# Side-chain changes in a minibinder against a Streptomyces EFG/EF2 domain protein

The target was a translation elongation factor EFG/EF2 domain-containing protein from Streptomyces.

Target sequence: MTGTPAPVPGLPVPVRDVSVRVLKNIGGCGPYAYVVARFEPPDPRDGPPGPDGLELLNAVPERHLPTEFLPALRSGLVAGLDGVAATVLLTDGGFHEVDSSEPGFRLAGRCAGRAALIGAGLLPPHEAASLPWTTWPGRPWLGPKRRAGRKVRGTGRPGAGGP

Starting binder sequence: NKLSEEELREVLEAIDLFFKWRDAVRKGDNSEEARRTAIKFARLLQKYKPEFLEMARELGLDEIIDFYLN

The two are predicted to dock like this:
Amino acid sequence: MTGTPAPVPGLPVPVRDVSVRVLKNIGGCGPYAYVVARFEPPDPRDGPPGPDGLELLNAVPERHLPTEFLPALRSGLVAGLDGVAATVLLTDGGFHEVDSSEPGFRLAGRCAGRAALIGAGLLPPHEAASLPWTTWPGRPWLGPKRRAGRKVRGTGRPGAGGP
Amino acid sequence: NKLSEEELREVLEAIDLFFKWRDAVRKGDNSEEARRTAIKFARLLQKYKPEFLEMARELGLDEIIDFYLN
Repeated sequence: MTGTPAPVPGLPVPVRDVSVRVLKNIGGCGPYAYVVARFEPPDPRDGPPGPDGLELLNAVPERHLPTEFLPALRSGLVAGLDGVAATVLLTDGGFHEVDSSEPGFRLAGRCAGRAALIGAGLLPPHEAASLPWTTWPGRPWLGPKRRAGRKVRGTGRPGAGGP
Repeated sequence: NKLSEEELREVLEAIDLFFKWRDAVRKGDNSEEARRTAIKFARLLQKYKPEFLEMARELGLDEIIDFYLN
């Protein structure tokens, strides 16, 4: 580069309490990974974002989210954010000693990043239909005629900040 | 033990921010101030996690110990 790299476009608004719980389908075929994250626009006073535009901050105790999964989760977040810069704070997590895996956490990161793009208005609301396992307070509602599978009544509270 | 004066101040700030963050969580406080507190805490934690935990143990700060070590 002959000069400063082109700025990475940043998330324009925060997207709070994005929760992803990747659930195992059939023995050994589906991973388990649980994360809750907050997505913030990058603050220009913090200096330039890193080379991939992501600052990933982890407040989750290791017993709930082992650090061995963070590189995969980071890789997924980068893919899901698709070149959009953000500061991301992990506030809750969960894993299963047998069923959790790096690909599961990579998938969780991708889902969370795509949810943040929808929540920030960078992807159309209908893209939410392709994000299973993923909730956030502003998630577009599909309407009363159709719900993707009936669920146990949802929590009144997205995952709390930290365990 | 090997912290400079500035590093020690930042570790003590992380301790203060941890308690503010946890209090905001318990209250359901979603204000911009609460969000900045969480981010600032997490940045200091990333920088100083071993020192933060060691200080919590030395000072007997049971909430931090229970949260991160137990």

Every structure and outcome here reflects a computed view of the interface, not a laboratory measurement.

## Trial 1: R43->I

When R43->I was introduced into the starting binder, the first reference, the predicted complex was far weaker. On the binder's helix 2, R43 had formed salt bridges with target D46 and E55 and rested against L57. Isoleucine has no charge to offer those acids, which probably mattered, although the mutant could not be placed reliably on the target.

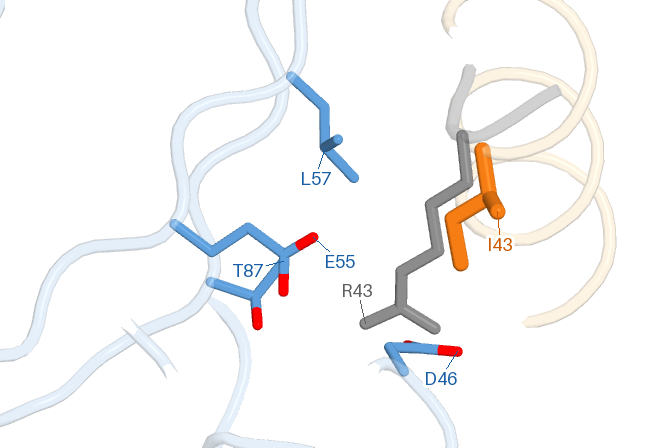
R43->I, with the old side chain in gray, the new one in orange and target D46, E55, L57 and T87 in blue. These views use one predicted model apiece and draw its polar contacts as dashes; only those that persist from model to model count as bonds in the text.

## Trial 2: N30->Y

Modelling N30->Y suggested much better binding, and this variant became the reference. In a binder loop, N30 had made a backbone hydrogen bond to target R16. Tyrosine lay against both R16 and R38 of the target, and reaching the second arginine plausibly helped. Nearby, binder R35 settled against target E40 and was no longer close to the like charge of R16, though binder R36 now approached target R45.

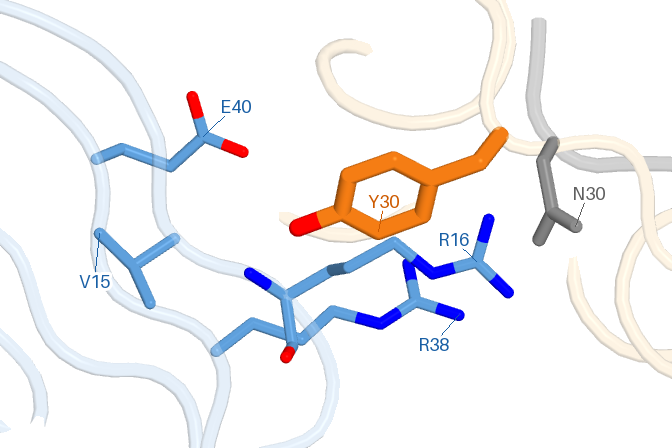
N30->Y beside target V15, R16, R38 and E40.

## Trial 3: Q46->N

Next came Q46->N, which improved predicted binding and was carried forward. Q46, on helix 2, had only grazed target L56 and L57. Asparagine sat against target N58 and hydrogen-bonded to its backbone. Being one methylene shorter apparently put the same amide group where it could find a partner.

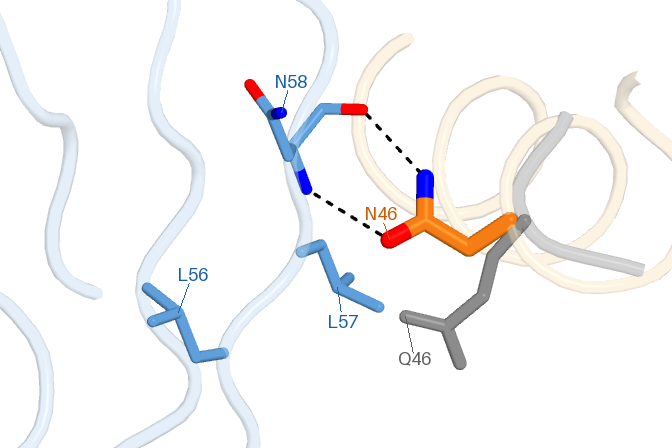
Q46->N beside target L56, L57 and N58.

## Trial 4: F41->S

Grafting F41->S onto the reference greatly loosened its modelled grip. F41, on helix 2, had merely brushed target A59, and serine made no lasting contact, so the interface hardly explained a loss this large. The aromatic ring may have supported the binder's own fold.

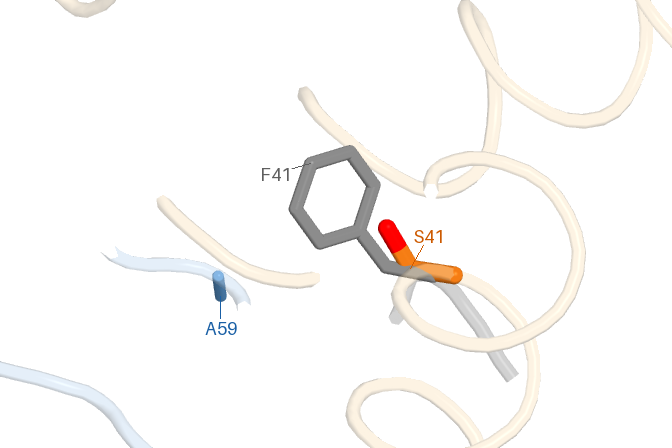
F41->S near target A59.

## Trial 5: R36->H

In the prediction, R36->H seemed unfavorable to binding. R36, on helix 2, had formed a salt bridge with target D46, whereas histidine only skimmed target R45. Shorter and mostly uncharged at neutral pH, histidine was probably unable to replace that ion pair.

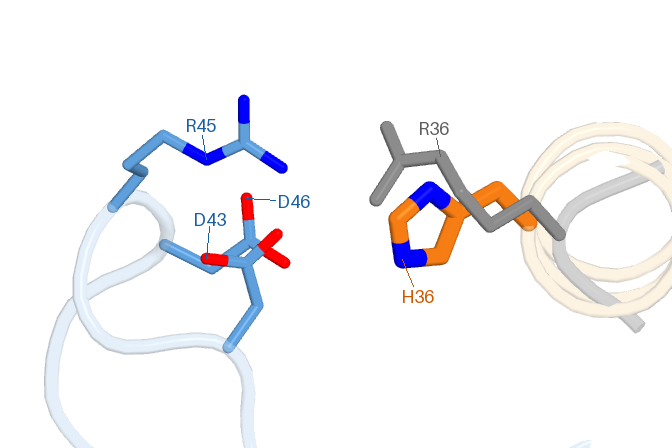
R36->H beside target D43, R45 and D46.

## Trial 6: R43->Y

The R43->Y variant was predicted to bind far less tightly than the reference. Arginine had paired with target E55 and leaned on D46 and L57. Tyrosine made only glancing contact with E55 and L57, and binder I39 lost its contact with target T87. As with isoleucine, a neutral side chain appeared ill suited to this acidic patch.

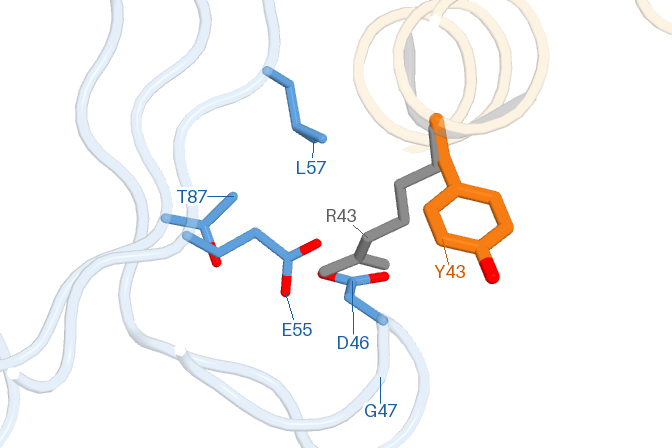
R43->Y beside target D46, E55, L57 and T87.

## Trial 7: Y30->Q

When Y30->Q was introduced, the computed complex was much weaker. In the reference, Y30 lay against target R16, D17 and R38 and hydrogen-bonded to D17. Glutamine made just a backbone hydrogen bond to R16. Binder R35 also left target P14 and came near the like charge of R16, while binder I39 lost target T87. The cost therefore seemed to spread beyond the loop.

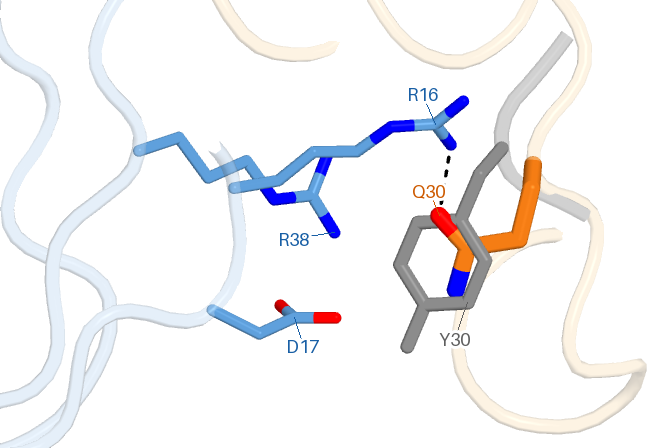
Y30->Q beside target R16, D17 and R38.

## Trial 8: Y30->N

Modelling Y30->N, a return to the starting residue, suggested far poorer binding. Asparagine still touched target R16 but gave up D17 and R38, and binder R35 again lost target P14. Both neutral amides had now failed to reach R38, suggesting that R16 alone was too small a foothold.

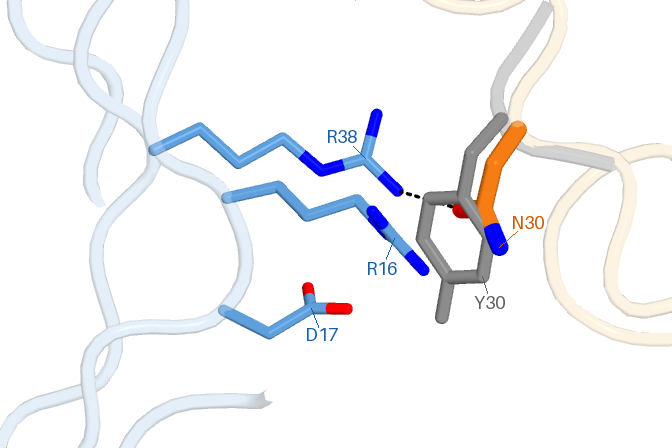
Y30->N beside target R16, D17 and R38.

## Trial 9: R43->N

Next came R43->N, which sharply worsened predicted binding. The mutant had no dependable placement, so its contacts could not be read. Asparagine is polar but short and neutral, and presumably could replace neither arginine's salt bridge to target E55 nor its packing against D46 and L57.

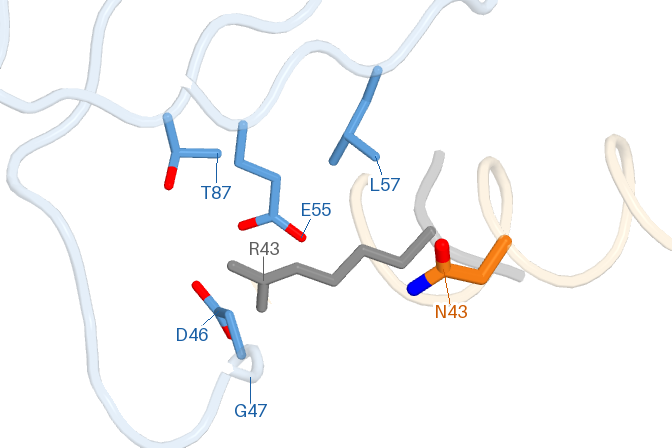
R43->N beside target D46, E55, L57 and T87.

## Trial 10: Y68->M

Grafting Y68->M onto the reference greatly loosened its predicted grip. On helix 3, Y68 had covered target A59 and P61 and hydrogen-bonded to the A59 backbone. Methionine, with neither ring nor hydroxyl, scarcely reached P61. Binder F67 lost its contacts with target P61 and R63, and binder Y30 its packing against target D17. New contacts from binder W21, R36 and N70 to target L89, R45 and H64, respectively, evidently did not compensate.

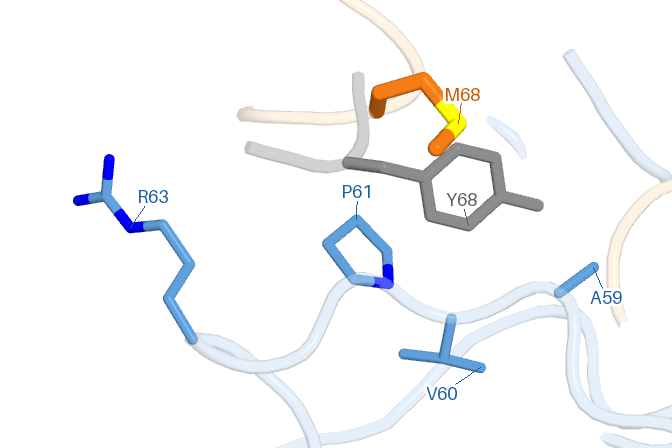
Y68->M beside target A59, V60, P61 and R63.

## Trial 11: Y30->R

Placed in the reference, Y30->R seemed strongly unfavorable to computed binding. Arginine stayed against target R16, bringing two positive charges together, and lost tyrosine's contacts with D17 and R38. Binder R35 also lost its salt bridge to target E40 and ended up near R16. This crowding of like charges probably added to the damage.

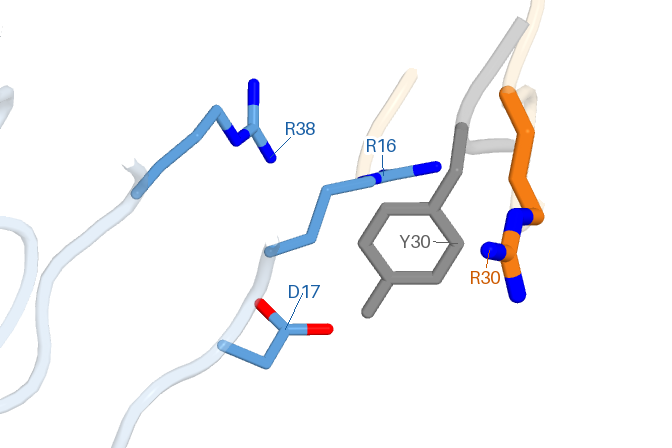
Y30->R beside target R16, D17 and R38.

## Trial 12: M55->R

The M55->R variant was predicted to bind more tightly than the reference and replaced it. Neither residue at this helix 2 position contacted the target consistently, so the contacts left the gain unexplained. An effect on the binder's fold or overall charge was possible.

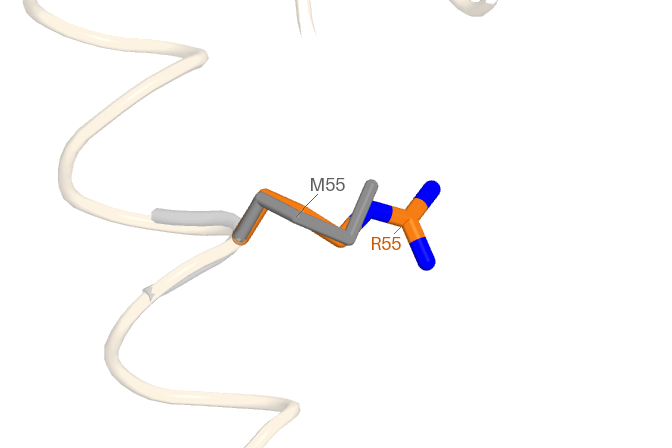
M55->R, with no target residue close enough to be drawn.

## Trial 13: Y30->E

When Y30->E was introduced, the predicted complex was about as tight as before, and the reference kept tyrosine. Glutamate rested on target R16 and formed salt bridges with both R16 and R38, but it faced the like charge of target D17, where tyrosine had made a hydrogen bond. These effects may have roughly cancelled. Engaging both arginines seemed to matter more than having a ring.

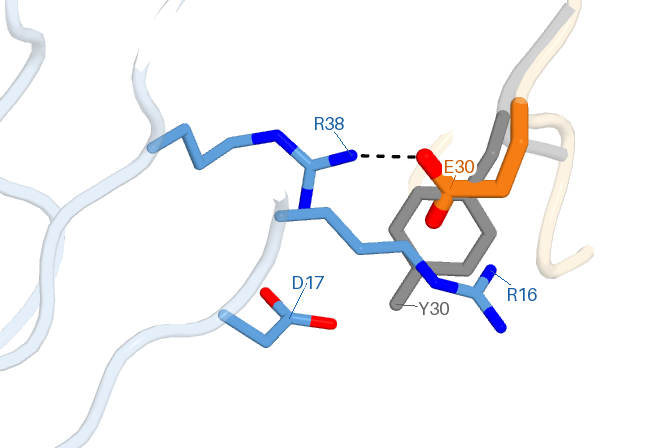
Y30->E beside target R16, D17 and R38.

## Trial 14: N46->V

Next came N46->V, which worsened modelled binding. Valine settled against target L57 in place of asparagine's packing and hydrogen bond at target N58. Its hydrocarbon side chain cannot bond to a backbone. Since glutamine had also missed N58, the position appeared to reward a polar group at the proper reach.

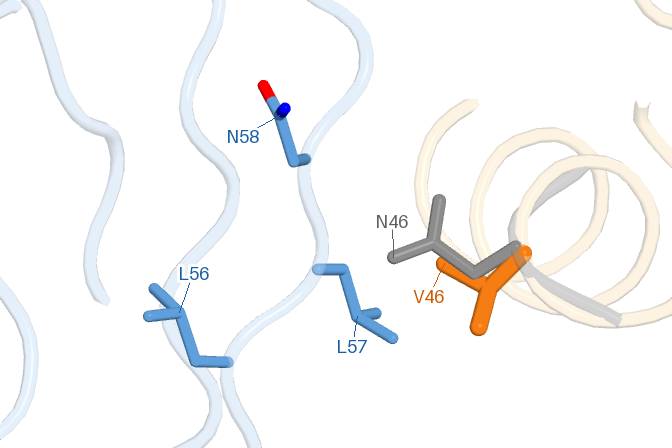
N46->V beside target L56, L57 and N58.

## Trial 15: Y68->D

Grafting Y68->D onto the reference loosened its expected grip. Aspartate lost tyrosine's contacts with target A59 and P61. It made a backbone hydrogen bond to target R63, but binder F67 lost its own bond to that residue. Binder W21 gained packing against target L89 and T91, and binder A42 against L89. As with methionine, gains elsewhere apparently fell short of replacing the ring and hydroxyl.

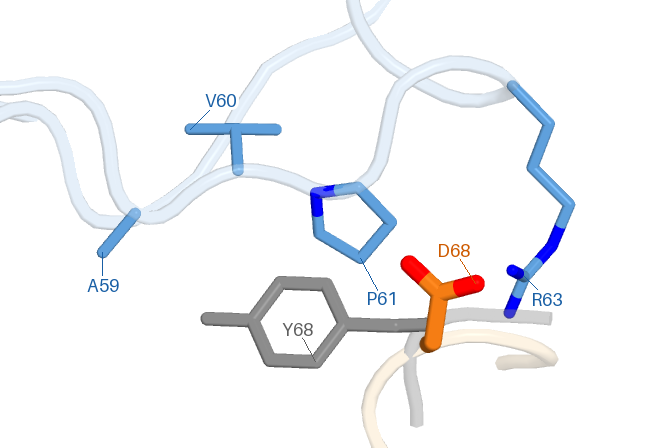
Y68->D beside target A59, V60, P61 and R63.

## Trial 16: Y30->R

Tried again, now in the reference carrying R55, Y30->R seemed unfavorable to predicted binding. This time arginine formed a salt bridge with target D17 and a backbone hydrogen bond to R16, which may explain why the loss was milder than in trial 11. It still lay against the positive R16 and still missed R38.

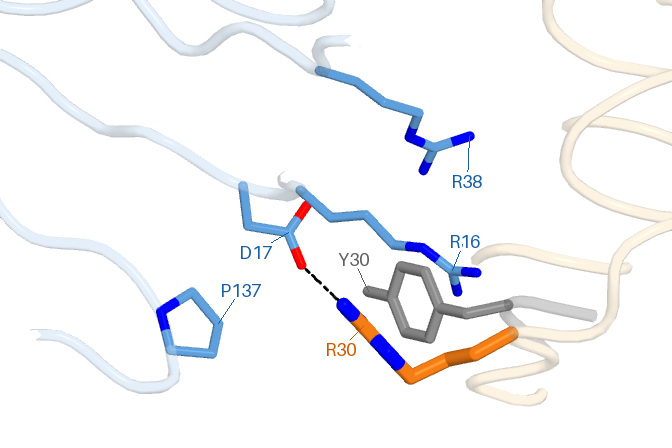
Y30->R beside target R16, D17, R38 and P137.

## What this target wanted from a binder

The best design combined N30->Y, Q46->N and M55->R. It was predicted to bind far better than the start, and its interface was modelled with confidence.

Final binder sequence: NKLSEEELREVLEAIDLFFKWRDAVRKGDYSEEARRTAIKFARLLNKYKPEFLERARELGLDEIIDFYLN

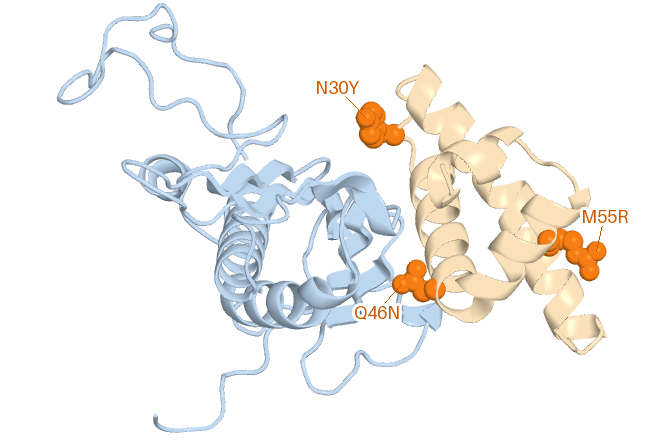
The final complex, with the target in pale blue, the binder in pale orange and the side chains that differ from the start as orange spheres.

Along binder helix 2, the predictions favored arginines facing the target's acids. R43 paired with target D46 and E55, and all three replacements were very costly. R36 paired with target D43 in the final model and had outperformed histidine, while position 46 preferred a short amide that could bond to the backbone of target N58. Other contacts were present but untested by mutation: binder R35 paired with target E40, binder I39 and A42 covered target L57, and binder W21 and L45 met target A59.

At binder loop position 30, the predictions favored a side chain that engaged both target R16 and R38, whether by tyrosine's packing or glutamate's charge. On helix 3 they favored Y68, which lay over target A59 and P61 and bonded to the A59 backbone, with binder F67 alongside on target P61 and R63. They also preferred binder F41 to serine and R55 to methionine, for reasons the contacts did not reveal.

By these predictions, the choices to avoid in the binder were neutral residues at 43, amides or arginine at 30, histidine at 36, valine or glutamine at 46, and methionine or aspartate at 68.